Mutational analysis of a nanobody modelled against a bacterial DNA ligase domain protein

A phenylalanine projecting from an acid-rich helix marked the site examined here. The target was a bacterial NAD-dependent DNA ligase adenylation domain-containing protein, possibly a single domain of it, and the binder was a nanobody of 115 residues.

The target sequence was: MNELIRQKIRQYLVHSFLYYQLDESIISDQHYDEICFEVLQLMETDADAHLLPYHELVKTSLSDDASGFSIRKYPAEIISSAMHLLYQHNPVKSMSFDTFLSRFGYSLS

The starting nanobody sequence was: QLQLVESGGGLVQAGGSMRLSCAASRNIGDFWVGWHRQAPGKQRELVAKIFGDSTIYADSVKGRFTISRDNTKNTVYLQMNSLKVEDTAVYYCAAEKLRIQEFYWGQGTQVTVSS

In silico complex, binder last:
């Protein structure tokens, strides 16, 4: 219930960040779109959706674009999760995570 | 360009059944296709969507409505059973790719459920 919705919201934000900010895609367009439809549905049907983290960001972006297309600022924890996921998805593991981040202009903080 | 034409709407008694069709002018296999509805004085809401074998339903229609497709005819169907007065709305077909912001909409078909 709340945990499923929280997971879907994180998936939405993580994959929106990867695609729109970094031009990286680790899931298909069809799967990303499915996440968008599911989050929208969950936000509309859960009476406590307004209590969820990032609910205004998620609600506004889905209402405006049906996707994360217009999101400009992402929460730091979402960026961290996205970069870890992208790193783990990378088939070449000779690079440290710190070196990987620097290639995208990020540093550990 | 993609054109979508809905058909099958009309008047039906509560408890009855109705099937909507959405015919596309070209192949729609790479789109999420389905139905939204808008009742008087309310916002447009998602009803059902289909991509391949994947389906999404609004909670209000689960178990009563079934979305399906016939790829040979570029047509998507919405079978509506156990209809309620609350299902009264204009039903719009849509073909969507959300990540790349590509959207096509039909003109809508009226469904009226009488008590």

Residues were numbered sequentially along each chain, without an antibody numbering scheme. In the starting model, that phenylalanine, target Phe37, lay against the binder's framework and its complementarity-determining regions (CDRs). Each mutant was built on the current lead, initially the starting nanobody, and compared with it; all mutations were in the binder. Structures and outcomes alike came from computed models assessed at the interface, and nothing was measured.

The p.Trp32Met mutation seemed to hurt predicted binding. In CDR1, the tryptophan had hydrogen bonded to the backbone of target Gln30 and rested against Asp33, Glu34 and Phe37. Methionine offered neither that donor nor the flat ring, which may have mattered in this arrangement, but the mutant could not be placed reliably.

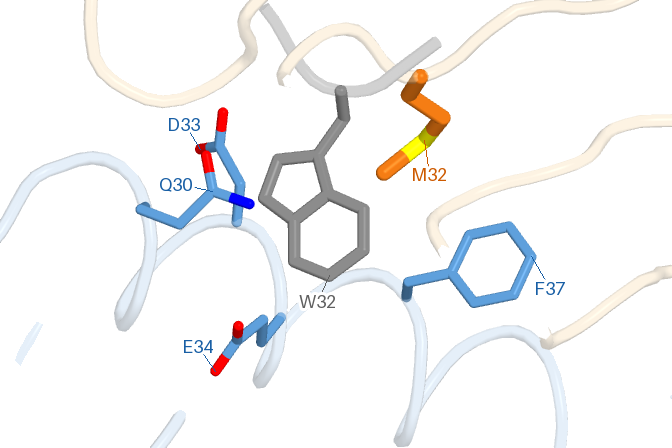
The p.Trp32Met site, with the old side chain in gray, the new one in orange and target Gln30, Asp33, Glu34 and Phe37 in blue. Throughout, dashed lines are the polar contacts of just the one model drawn; some don't hold up in repeat predictions, and the text doesn't count them.

Following p.Tyr57Thr, modelled binding was greatly reduced. This CDR2 tyrosine had hydrogen bonded to target Gln41 through its backbone, and the mutant gave no dependable pose. Because threonine retains the same backbone groups, that contact did not explain the loss.

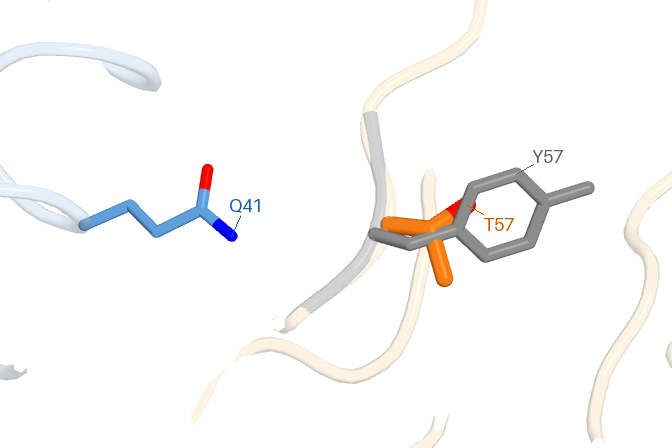
The p.Tyr57Thr mutant laid onto the earlier pose, beside target Gln41.

The p.Phe103His mutant was predicted to be a better binder and became the current lead. Both rings at this CDR3 position only grazed target Asp65 and Ala66. Elsewhere, binder Asp59 replaced Tyr57 as a hydrogen-bonding partner of target Gln41, and binder Glu45 approached the like charge of target Glu44. A more polar ring may have suited the neighbouring aspartate, although the contacts gave no clear cause.

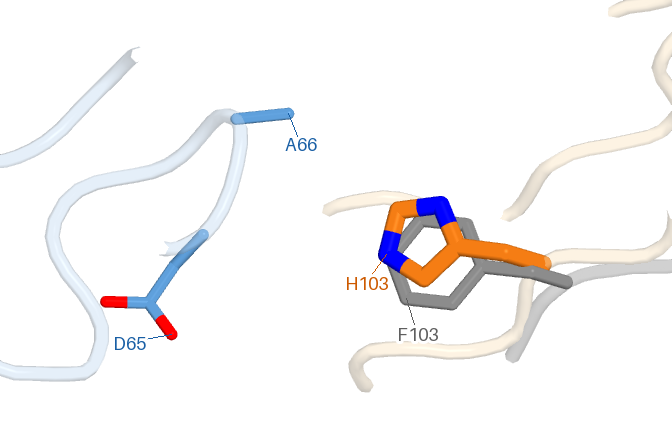
The p.Phe103His site with target Asp65 and Ala66.

Introduced into the current lead, p.Lys97Arg/p.Arg99Ser produced a large loss in predicted binding and left the pose unresolved. In CDR3, Lys97 had only brushed target Asp33, whereas Arg99 had formed a salt bridge with target Asp29 and lain against Tyr19 and Tyr32. The arginine had also hydrogen bonded to target Ser25 and the Ile27 backbone, and through its own backbone to Tyr20 and Asp33. Serine lacked its reach and charge, but this mutant could not separate the two mutations.

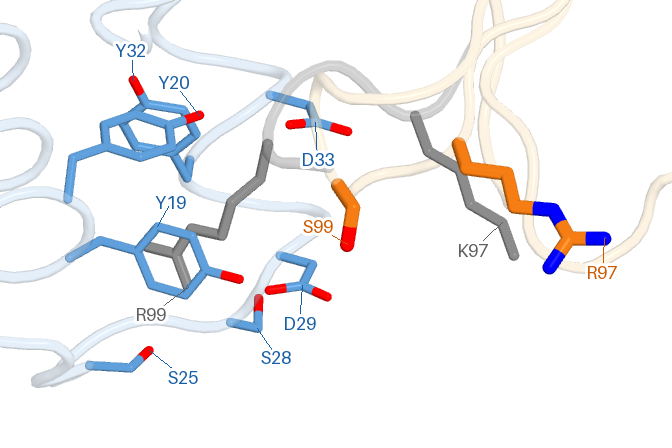
The p.Lys97Arg/p.Arg99Ser mutant laid onto the earlier pose, with target Tyr19, Tyr20, Ser25, Asp29, Tyr32 and Asp33.

Computed binding after p.Lys97Arg alone was far worse than that of the current lead, and no trustworthy complex emerged. The charge was conserved and the lysine had scarcely met target Asp33, so direct contacts offered no explanation. The preceding loss therefore could not be assigned simply to the serine.

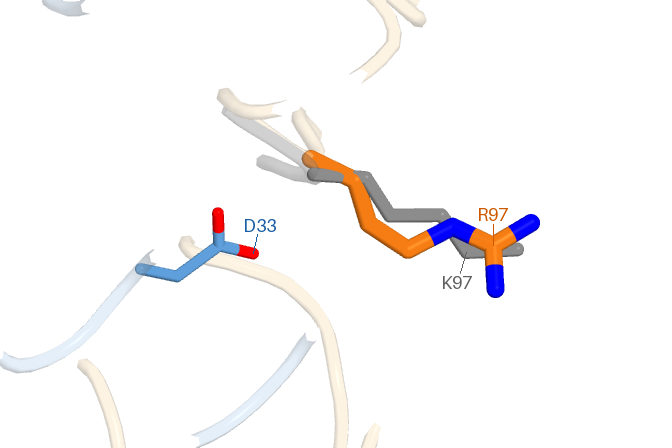
The p.Lys97Arg site beside target Asp33.

Predicted binding strength for p.Leu98Ile was far lower than for the current lead. This CDR3 leucine had nestled against target Asp33, Cys36, Phe37 and Ala66, with a backbone hydrogen bond to Asp33. Isoleucine branches closer to the backbone and may have distorted that fit, though its placement remained uncertain.

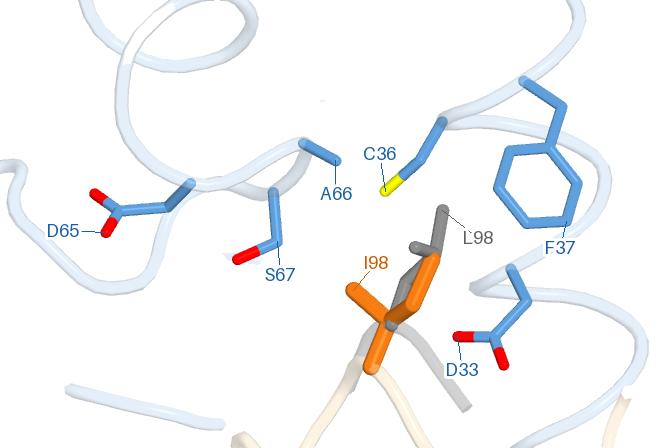
The p.Leu98Ile site with target Asp33, Cys36, Phe37, Asp65, Ala66 and Ser67.

The p.Ile56Leu/p.Arg99Trp pair seemed to hurt modelled binding severely, yielding no reliable pose. Ile56 in CDR2 had leaned on target Glu34 and Phe37, while binder Arg99 had paired with target Asp29. A neutral indole could not preserve that salt bridge, a plausible cause, although the leucine might also have contributed.

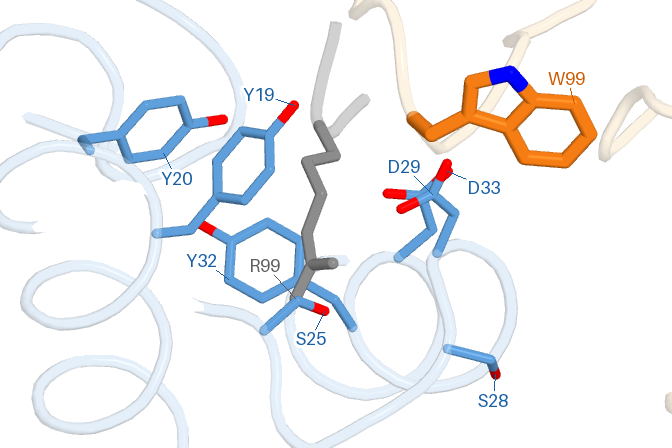
The p.Arg99Trp mutation laid onto the earlier pose, among target Tyr19, Tyr20, Ser25, Asp29, Tyr32 and Asp33.

Following p.Ser54Asn/p.Arg99Leu, expected binding was sharply reduced, and the complex was poorly defined. Ser54 in CDR2 had made only glancing contact with target Gln30 and Glu34. Exchanging the polar network of binder Arg99 for a hydrocarbon side chain therefore seemed the likelier cause, though the pair did not isolate it.

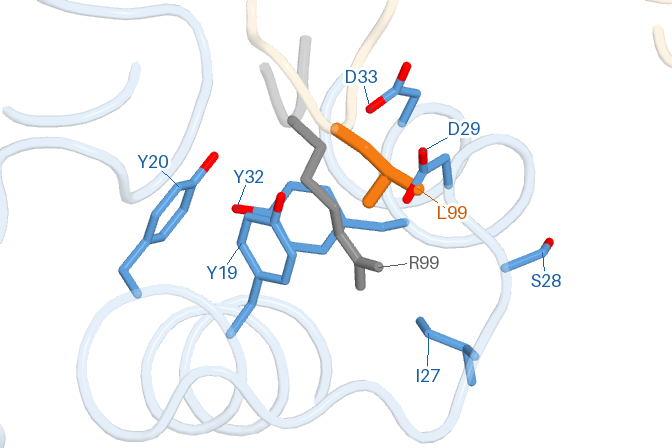
The p.Arg99Leu mutation laid onto the earlier pose, with target Tyr19, Tyr20, Ile27, Asp29, Tyr32 and Asp33.

The p.Arg99His mutant was predicted to be a far worse binder and could not be positioned with confidence. Here the loss belonged to position 99 alone. Histidine, short and mostly uncharged, presumably could not engage target Asp29 while also reaching Ser25 and the Ile27 backbone as arginine had.

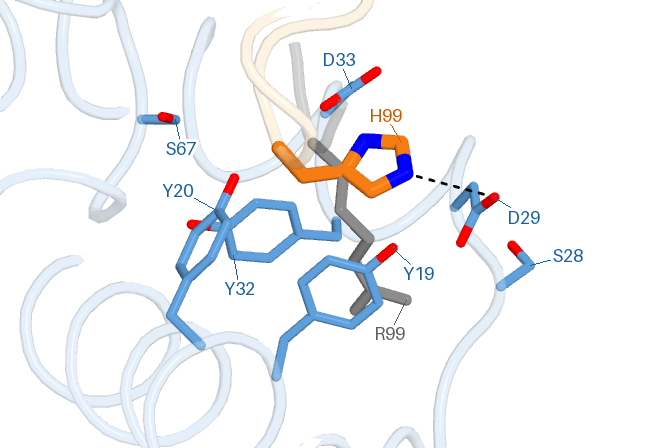
The p.Arg99His site among target Tyr19, Tyr20, Asp29, Tyr32 and Asp33.

Introduced into the current lead, p.Glu96Ala produced a gain in predicted binding and was carried forward. The CDR3 glutamate had lain against target Phe37, whereas alanine kept no consistent contact. The pose shifted: binder Trp32 lost its hydrogen bond to target Gln30 and its packing against Gln30 and Asp33, and settled against Cys36 and Leu40, while binder Asp30 met target Gln30. Removing a carboxylate from beside a hydrophobic ring on an acidic helix may have allowed a more comfortable fit.

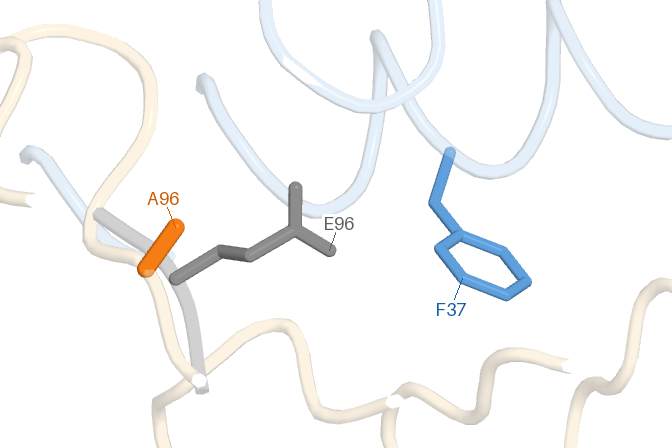
The p.Glu96Ala site beside target Phe37.

Modelled binding after p.Asp30Ile/p.Phe51Ile was far worse than that of the new lead, with no convincing pose. Asp30 in CDR1 had touched target Gln30, and Phe51 in CDR2 had by now come to cover target Asp33, Glu34 and Phe37. The loss of the polar group, the aromatic ring or both could have been responsible.

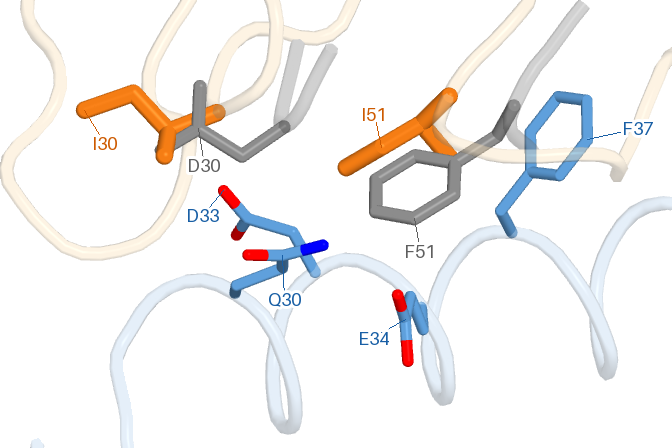
The p.Asp30Ile/p.Phe51Ile sites with target Gln30, Asp33, Glu34 and Phe37.

Predicted binding strength for p.Phe51Tyr seemed about level with that of the current lead, which was retained. Tyrosine preserved the ring's contacts with target Asp33, Glu34 and Phe37 and added a hydrogen bond to the Gln30 backbone; binder Asp30 also gained one to that glutamine. These bonds may only have repaid the cost of taking polar groups out of water.

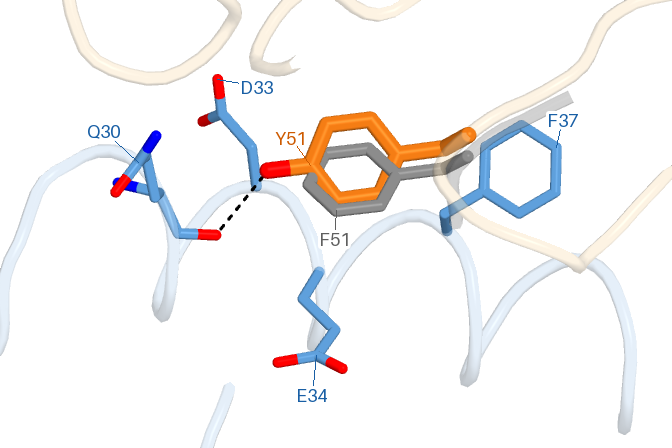
The p.Phe51Tyr site with target Gln30, Asp33, Glu34 and Phe37.

The p.Phe51Trp/p.Arg99Trp pair appeared to damage computed binding badly, and no dependable model resulted. It enlarged the ring facing target Asp33, Glu34 and Phe37 while removing the charged partner of Asp29. Since losing the arginine might have sufficed, tolerance for tryptophan at position 51 remained unknown.

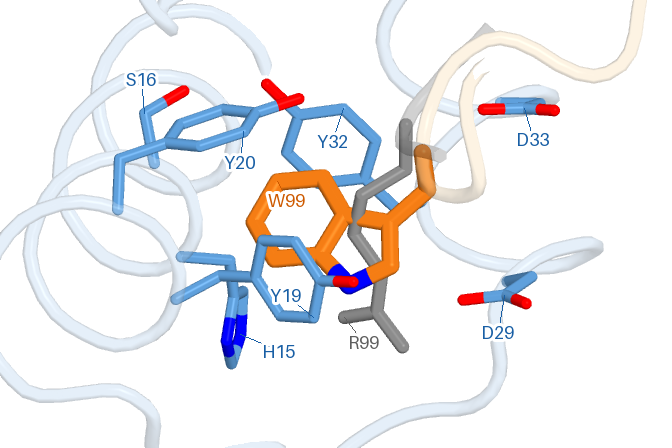
The p.Arg99Trp mutation laid onto the earlier pose, with target His15, Ser16, Tyr19, Tyr20, Asp29, Tyr32 and Asp33.

Following p.Trp32Lys/p.Gln101Asn, predicted binding fell steeply and the pose became uncertain. Binder Trp32 had contacted target Cys36, Phe37, Leu40 and Asp64 and hydrogen bonded to the Asp33 backbone, while Gln101 in CDR3 had rested on target Phe69. A charged lysine may have suited the largely hydrophobic patch poorly, but neither mutation was isolated.

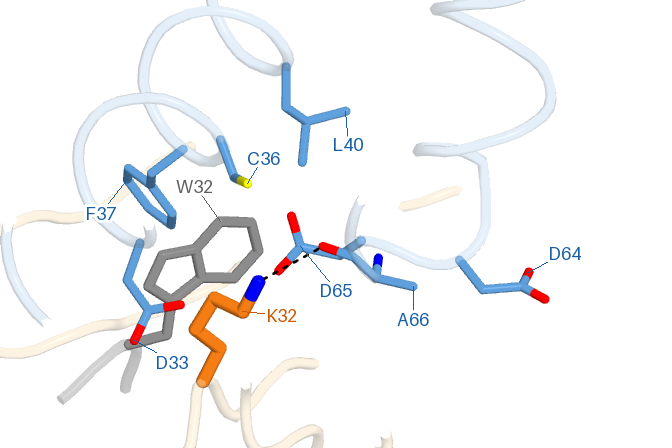
The p.Trp32Lys site with target Asp33, Cys36, Phe37, Leu40 and Asp64.

The p.Arg99Leu mutant was expected to be a far worse binder and lacked a reliable placement. Leucine could supply hydrocarbon surface for target Tyr19 and Tyr32, but neither the salt bridge to Asp29 nor the side-chain hydrogen bonds to Ser25 and Ile27. Hydrophobicity alone was apparently insufficient here.

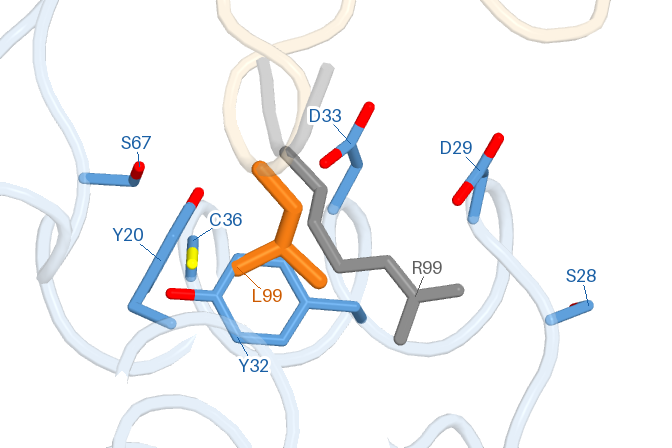
The p.Arg99Leu mutant laid onto the earlier pose, with target Tyr20, Ser28, Asp29, Tyr32 and Asp33.

Introduced into the current lead, p.Leu98Trp produced a large loss in modelled binding. Like leucine, tryptophan touched target Cys36, Asp65 and Ala66 and kept the backbone hydrogen bond to Asp33. It also reached Leu40 and Leu62 and traded packing against Ser67 for a backbone hydrogen bond, while binder Trp32 again leaned on target Asp33. These added contacts did not explain the loss; together with the isoleucine result, it suggested a preference for leucine's particular shape.

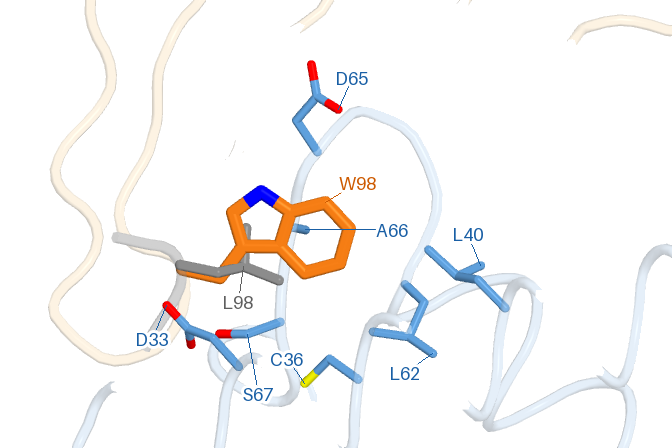
The p.Leu98Trp site with target Asp33, Cys36, Leu40, Leu62, Asp65, Ala66 and Ser67.

Predicted binding after p.Trp32Ile/p.Gln101Gly was better than that of the current lead, and both mutations were kept. Of the tryptophan's contacts with target Asp33, Cys36, Phe37, Leu40 and Asp64, isoleucine retained only Phe37, and glycine gave up target Phe69. Binder Leu98 gained packing against target Asp33 and a backbone hydrogen bond to Ser67, while ceasing to pack against Ala66 and Ser67; binder Asp30 left target Gln30. Smaller residues may have let CDR3 settle more favorably, but neither mutation could be credited alone.

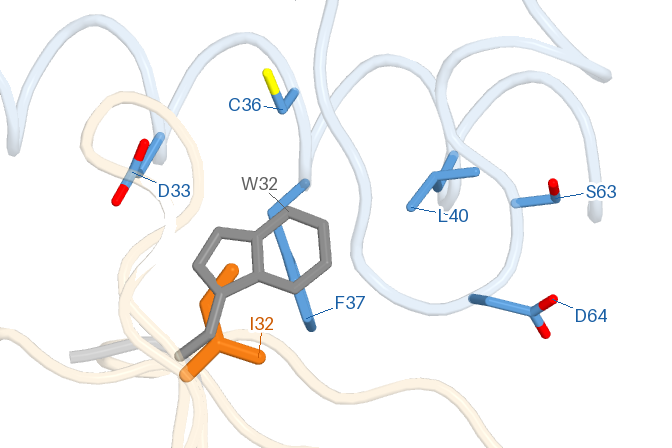
The p.Trp32Ile site with target Asp33, Cys36, Phe37, Leu40, Ser63 and Asp64.

The best design overall thus carried p.Trp32Ile/p.Glu96Ala/p.Gln101Gly/p.Phe103His. It was predicted to bind far better than the starting nanobody, through a confidently modelled interface.

Its sequence was: QLQLVESGGGLVQAGGSMRLSCAASRNIGDFIVGWHRQAPGKQRELVAKIFGDSTIYADSVKGRFTISRDNTKNTVYLQMNSLKVEDTAVYYCAAAKLRIGEHYWGQGTQVTVSS

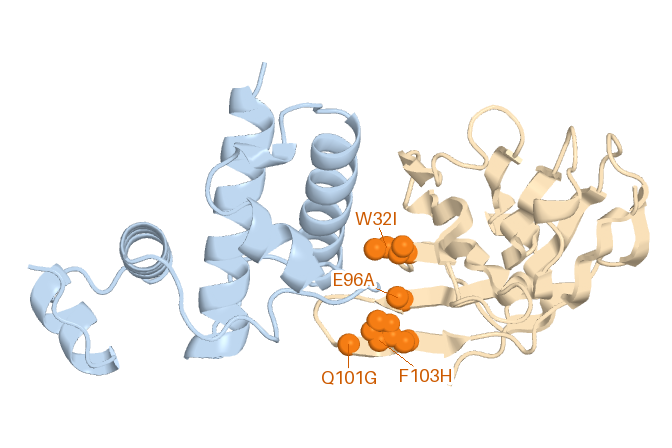
The whole final complex, with the target in pale blue, the binder in pale orange and the side chains that differ from the start as orange spheres.

Above all, the predictions favored arginine at binder position 99, lying against target Tyr19 and Tyr32, pairing with Asp29 and hydrogen bonding to Ser25 and the Ile27 backbone. Beside it they favored leucine at 98, fitted against target Asp33, Cys36 and Asp65. Target Phe37 was covered by binder Ile32, Lys49, Phe51, Ser54 and Ile56, with phenylalanine and tyrosine faring alike at 51. Polar contacts completed the model, although their value was untested: binder Lys49 and Lys62 formed salt bridges with target Asp65 and Glu44, respectively, and the backbone of binder Thr55 bonded to target Gln41.

Around this core, the models preferred alanine to glutamate at 96, histidine to phenylalanine at 103, and isoleucine at 32 together with glycine at 101. They argued against replacing Arg99, reshaping or enlarging Leu98, and introducing methionine at 32, threonine at 57 or even the conservative arginine at 97. They favored preserving the fit of Leu98 and Arg99 over adding bulk to gain further contacts.